# Editing a minibinder against a Eubacteriales ubiquitin-like domain

The target is a ubiquitin-like domain-containing protein from Eubacteriales, and the sequence may represent just one domain of it. The site spans an exposed strand, the face of a helix and the neighbouring loops.

Target sequence: MNRERAVIYFTMRLKNGKKREVDLDVPLTITANELVVGLNSAYHLGINTEDIKHCFLKAENPIALLRGNKTLADYKVMNGTRITFVEGEQ

Starting binder, 88 residues: DIEIIFRLRKDKGPGLVVVKSDDGYVINILYYEEDEEDEDFMVLKASLEFPPETSVDEILREVERKFKELFGEPLSEEMYRRLKEFLQ

Backbone model:
């Protein structure tokens, strides 16, 4: 059972050209879809989760497109992984 | 700093994705459905937001109320226990 957690950097690039960056402590056992739901609800990102199959987040360190029912551990997310949301890019 | 602390999930049926931040709590109520070939089948049913000063008892009551509205039954003992643990 994977009980690891990681501190990741979440960057939001908003339509007004503004950038928000927050540190998040996340369990690696959640899925990409669950992370999308959590972040969307917490930061009101405007993601249409009714069409969850087309929802994703871009990751760096390692480079991955986080989507679907695979866990963050499956994507090898780790301390220092950067996850980016760009408003208007889906 | 913000923590995403917890999720609760079953292979099919209700689940929770809970977020704690400086702005308080968000409890996302999900439903996982297993179809013949697609393991990614989940639906967001509701999101409940609470300010950080909201009492654990009030959050639990509101989540229970919404859960009964959506599914006609209360949280399972396990879901209730884990949510209460998270909120404390």
């Amino acid at each position: 059972m994977n009980r690891e957690r990681a501190v990741i950097y979440f960057t939001m690039r908003l339509k007004n050209g503004k950038k928000r960056e927050v540190d998040l402590d996340v369990p690696l056992t959640i899925t990409a879809n669950e992370l999308v739901v959590g972040l969307n609800s917490a930061y009101h990102l405007g993601i249409n989760t009714e069409d969850i199959k087309h929802c994703f987040l871009k990751a760096e360190n390692p480079i991955a497109l986080l989507r679907g029912n695979k866990t963050l551990a499956d994507y090898k997310v780790m301390n220092g992984t950067r996850i980016t949301f760009v408003e208007g890019e889906q | 700093d913000i923590e995403i602390i917890f999720r609760l999930r079953k292979d099919k049926g209700p689940g929770l994705v809970v977020v704690k931040s400086d702005d308080g709590y968000v409890i996302n109520i999900l439903y996982y459905e297993e179809d013949e070939e697609d393991e990614d089948f989940m639906v967001l049913k509701a999101s409940l937001e609470f300010p950080p000063e909201t009492s654990v008892d009030e959050i639990l009551r509101e989540v229970e109320r919404k859960f009964k509205e959506l599914f006609g039954e209360p949280l399972s003992e396990e879901m209730y226990r884990r949510l209460k643990e998270f909120l404390q």

All structures and effects on binding described here come from computational prediction, with no bench measurement behind them. Each candidate carries edits to the binder and is compared with the reference, the best design up to that point.

## p.Glu3Ala/p.Arg9Glu/p.Asn28Phe

This candidate is far inferior by the score and has no reliable predicted pose. In the reference, binder Asn28 rests on target Val37 and hydrogen-bonds to target Ser41. Phenylalanine cannot form that bond and may be too bulky, but the other edits could share the blame.

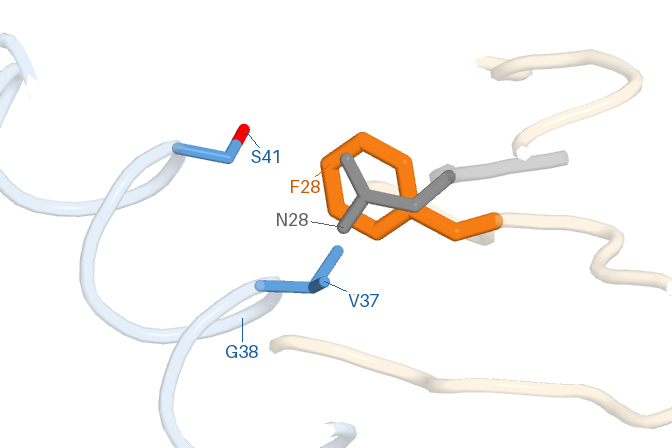
The p.Asn28Phe edit near target Val37, Gly38 and Ser41, with the old side chain gray, the new one orange and target residues blue. These views use one predicted model apiece and draw its polar contacts as dashes; the discussion ignores those that don't recur across predictions.

## p.Ile5Asp/p.Met42Gly

The score is essentially unchanged, and the starting design remains the reference. Binder Asp5 forms a salt bridge with target Arg5, which isoleucine only grazed. Glycine gives up the methionine's packing on target Asn33, and binder Leu30 leaves target Val37. Gain and losses may cancel.

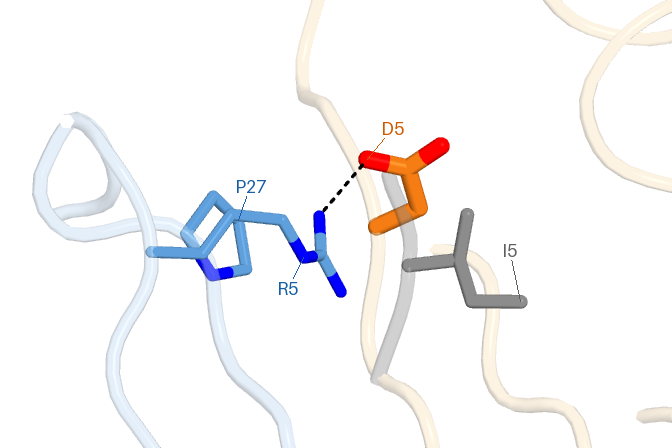
The p.Ile5Asp edit with target Arg5 and Pro27.

## p.Asp1Asn/p.Tyr32Gln

Together these edits are expected to hurt. Asn1 removes a like-charge pairing with target Asp23, but Gln32 loses the tyrosine's hydrogen bond to target Glu34, plausibly the greater cost. The strand pairing also shifts, with binder Glu3 taking over from Ile2 against target Leu24 and Asp25.

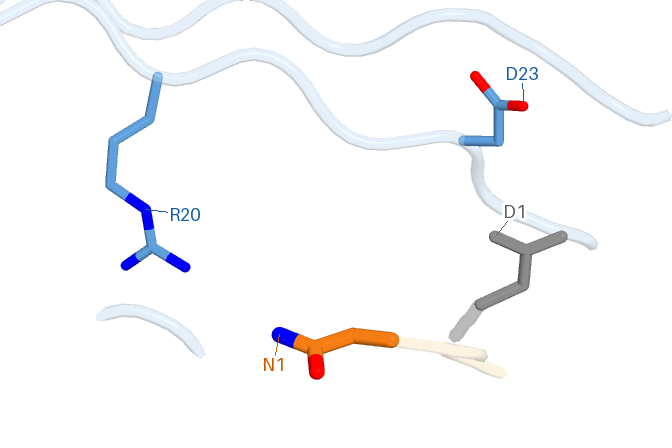
The p.Asp1Asn edit beside target Arg20 and Asp23.

## p.Phe6Leu/p.Glu49Val

By the score, the candidate is inferior. On binder strand 4, valine cannot keep the hydrogen bond from Glu49 to target His44. Leu6 loses a marginal contact with target Pro27, and binder Ile2 loses its backbone bond to target Asp25. Either edit could be responsible.

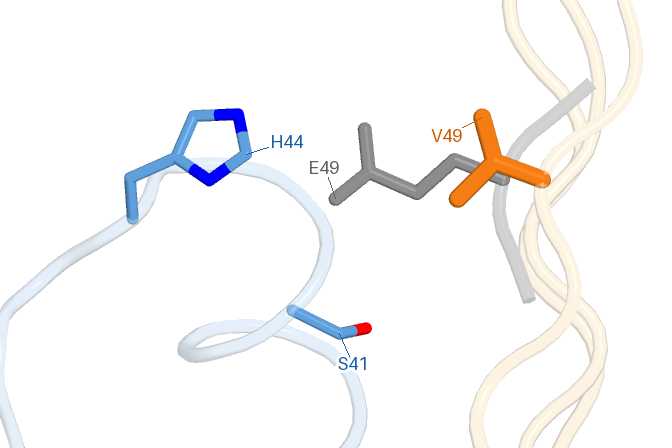
The p.Glu49Val edit near target Ser41 and His44.

## p.Arg7Val/p.Tyr32Asp

This pair is expected to hurt binding. Binder Arg7 makes a salt bridge with target Glu34 and a hydrogen bond to the target Thr29 backbone, and valine offers neither. Asp32 also drops the tyrosine's bond to that glutamate. New packing on target Ala42 and Lys53 apparently cannot compensate.

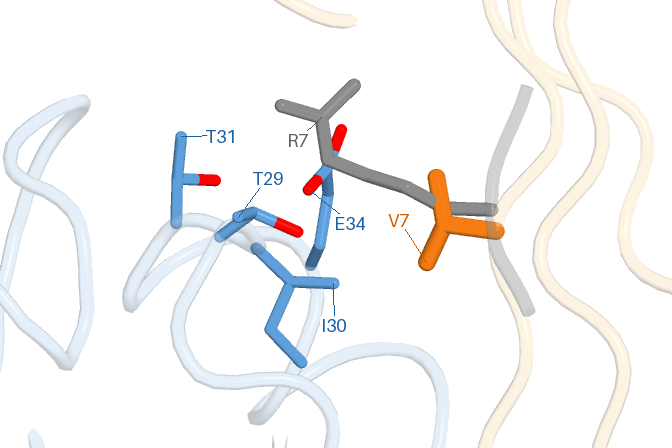
The p.Arg7Val edit with target Thr29, Ile30, Thr31 and Glu34.

## p.Val19His/p.Asp40Lys

The result is inferior by the score. Binder Val19 lies against target Gly38, where the missing side chain lets a strand approach the helix closely. Histidine rests on target Ala42 instead, perhaps for lack of room. Lys40 loosens a loop contact with target Asn69, and packing on target Val37, Leu39 and Tyr43 is lost elsewhere.

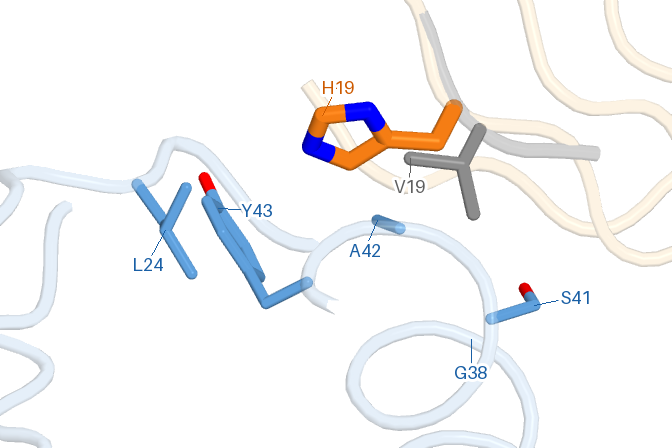
The p.Val19His edit among target Leu24, Gly38, Ser41, Ala42 and Tyr43.

## p.Leu30Tyr/p.Asp40Ser

These edits are expected to hurt badly, and the binder cannot be placed with confidence. In the reference, binder Leu30 meets target Val37 and binder Asp40 meets target Asn69. Without a dependable pose, the contacts cannot explain the drop.

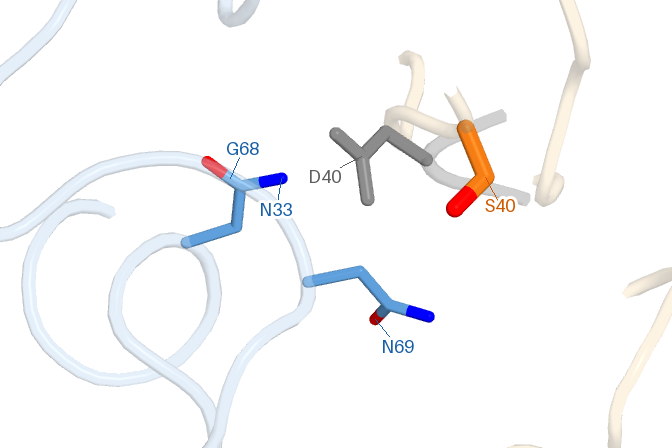
The p.Asp40Ser edit near target Asn33, Gly68 and Asn69.

## p.Ser47Val/p.Arg82Glu

This candidate is superior by the score and becomes the reference, carrying both edits forward. Val47, on strand 4, packs against target Ser41, which serine only brushed. Binder Val19 and Val26 gain contacts with target Ala42 and Ser41, respectively, though some packing on target Val37 and Leu39 goes. A snugger fit at the helix end is a plausible cause. Position 82 has no lasting target contact, but an indirect effect remains possible.

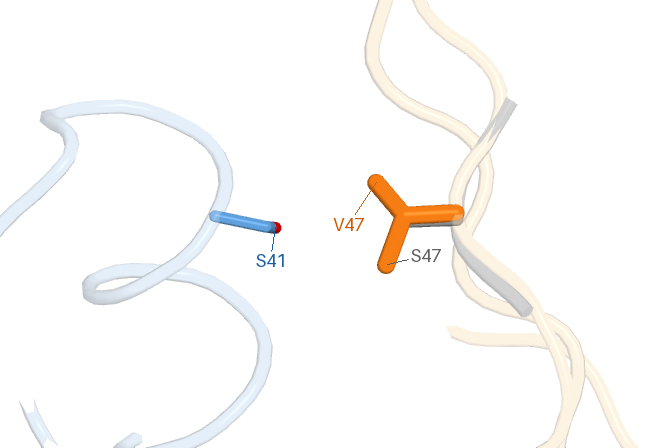
The p.Ser47Val edit against target Ser41.

## p.Val26Thr/p.Tyr32Leu

The score marks this candidate as far inferior. Binder Val26 covers target Ser41 and Ala42, whereas threonine, similar in shape but polar, scarcely reaches the serine. Leu32 has no hydroxyl to bond with target Glu34. Both ends of binder strand 3 thus lose contacts.

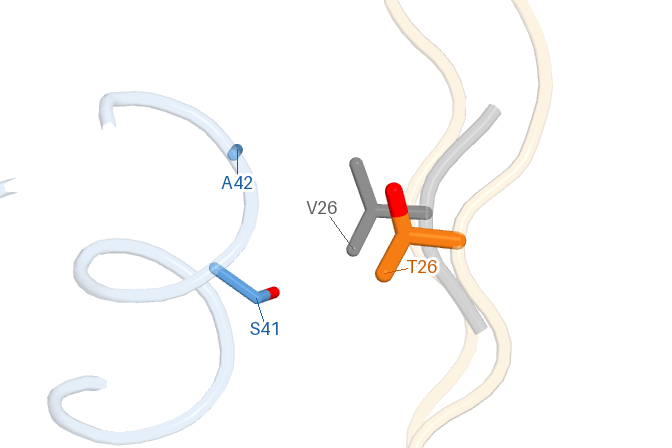
The p.Val26Thr edit with target Ser41 and Ala42.

## p.Val19Gln/p.Leu30Val

The two edits are expected to hurt. Binder Gln19 gains hydrogen bonds to target Ser41 and the target Gly38 backbone but stops packing on target Ala42. The shorter Val30 loses a faint contact with target Val37. The new bonds may not repay the cost of burying an amide.

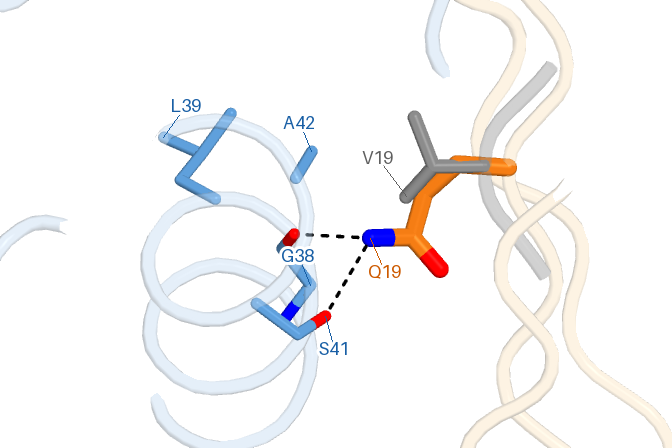
The p.Val19Gln edit beside target Gly38, Leu39, Ser41 and Ala42.

## p.Glu3Val/p.Leu44Gln

Far superior by the score, this candidate becomes the reference with both edits. Binder position 3, by now backbone-bonded to target Asp23 and Asp25, keeps those bonds and adds packing on target Leu24. Valine suits a strand and removes a negative charge near two aspartates. Binder Gln44 preserves the leucine's contact with target Val37 while adding a hydrogen bond to target Thr49. Binder Ile2 also reaches target Val7. Both edits look useful, but their shares are unknown.

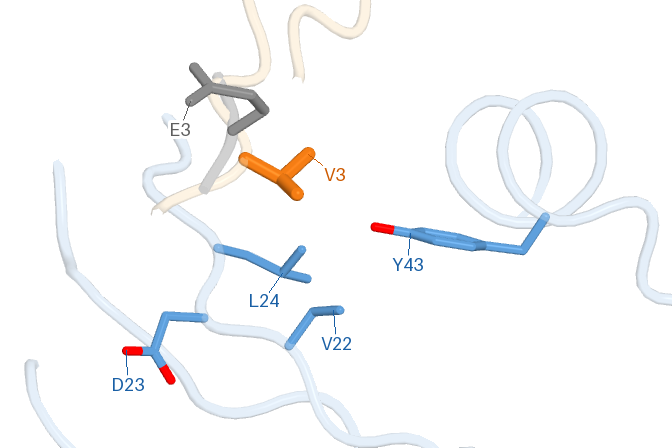
The p.Glu3Val edit with target Val22, Asp23, Leu24 and Tyr43.

## p.Asn28Trp/p.Gln44His

Predicted binding is expected to suffer greatly, and no trustworthy pose emerges. Both original binder amides pack on target Val37 while hydrogen-bonding, Asn28 to target Ser41 and Gln44 to target Thr49. This echoes the phenylalanine candidate and suggests that position 28 has little room for a ring, though neither candidate isolates it.

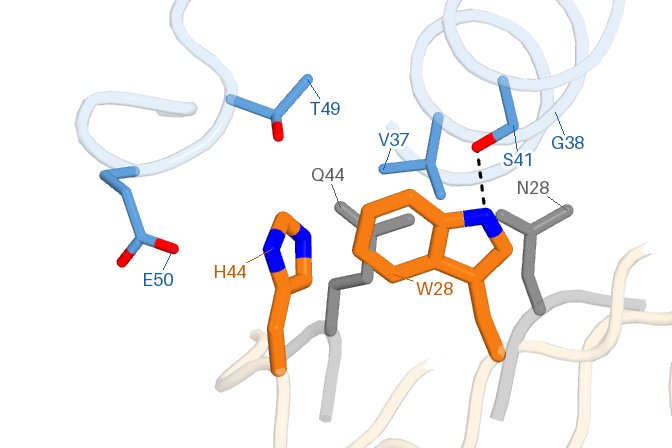
The p.Asn28Trp/p.Gln44His edits near target Val37, Gly38, Ser41, Thr49 and Glu50.

## p.Arg9Lys/p.Phe41Leu

The candidate is about level by the score, so the reference stays. Like arginine, binder Lys9 only skims target Glu34. Leu41 loses the phenylalanine's packing on target Asn69, which suggests that contact is dispensable.

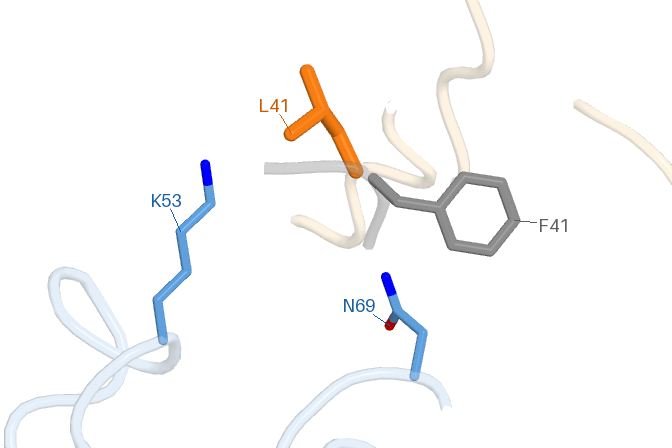
The p.Phe41Leu edit with target Lys53 and Asn69.

## p.Val19Ile/p.Glu49Leu

This combination proves inferior by the score. Binder Ile19 keeps the contacts with target Gly38 and Ala42, while Leu49 loses slight ones with target Ser41 and His44. Binder Arg7 and Asn28 stop packing on target Glu34 and Val37, respectively, despite gains elsewhere. The extra methyl may displace the sheet, though the contacts do not settle the cause.

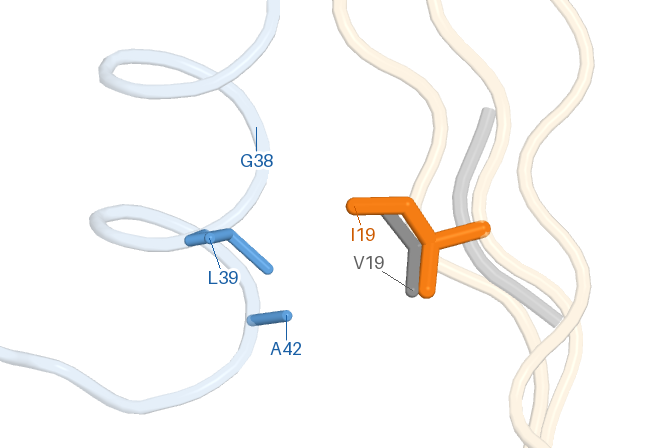
The p.Val19Ile edit against target Gly38, Leu39 and Ala42.

## p.Arg9Glu/p.Tyr32Arg

The pairing is expected to hurt. Arginine might seem a natural partner for target Glu34, but binder Arg32 lies against target Asn69, abandoning the tyrosine's hydrogen bond and packing. Binder Glu9 loses a slight contact with the same glutamate, possibly through repulsion.

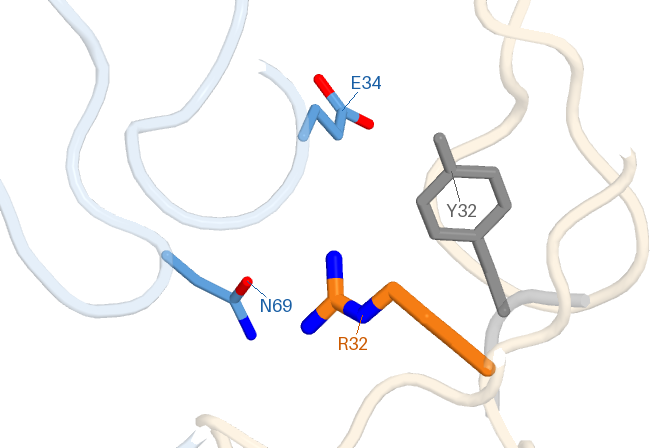
The p.Tyr32Arg edit with target Glu34 and Asn69.

## p.Arg7Lys/p.Leu30Tyr/p.Met42Leu

By the score this candidate is superior, and all three edits enter the reference. Binder Lys7 keeps the arginine's contacts, including the salt bridge with target Glu34, and Leu42 keeps the methionine's packing on target Asn33, Glu34 and Val37. Binder Tyr30 adds packing and a hydrogen bond to target Glu34, making it the likeliest contributor. Its earlier poor showing may therefore reflect p.Asp40Ser or the different background. Elsewhere, binder Tyr32 gains a bond to target Thr31, and binder Asp35 pairs with target Lys53.

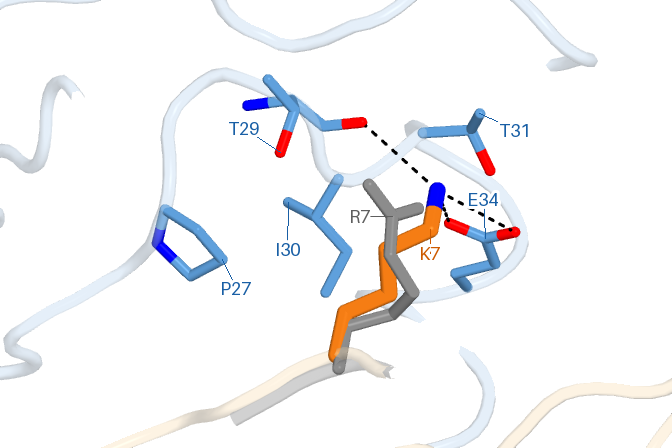
The p.Arg7Lys edit among target Pro27, Thr29, Ile30, Thr31 and Glu34.

## The final design

That last candidate is the best overall, far superior to the start by the score and with a confidently predicted interface. It carries p.Glu3Val/p.Arg7Lys/p.Leu30Tyr/p.Met42Leu/p.Leu44Gln/p.Ser47Val/p.Arg82Glu.

Final sequence: DIVIIFKLRKDKGPGLVVVKSDDGYVINIYYYEEDEEDEDFLVQKAVLEFPPETSVDEILREVERKFKELFGEPLSEEMYRELKEFLQ

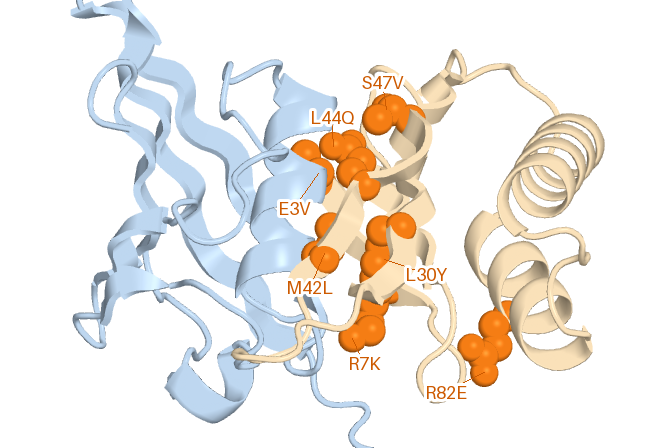
The whole final complex, with the target pale blue, the binder pale orange and side chains that differ from the start as orange spheres.

## What this target wants

Because edits always come in groups, these preferences are inferences. Along target Asp23 to Asp25, the predictions favor backbone pairing with a nonpolar binder strand, whose Ile2, Val3 and Ile5 lie on target Leu24. Around target Glu34, they favor hydrogen-bond donors: lysine or arginine at binder position 7 and tyrosines at 30 and 32.

Against target Gly38, Ser41 and Ala42, they favor compact valines at binder positions 19, 26 and 47. Beside target Val37, they favor binder Asn28 and Gln44, amides that both pack and hydrogen-bond, along with leucine or methionine at 42.

The predictions argue against replacing binder Tyr32, enlarging Val19, making position 26 polar or putting a large ring at 28. Candidates that replace binder Asp40 or make position 49 hydrophobic also fare worse, for less certain reasons.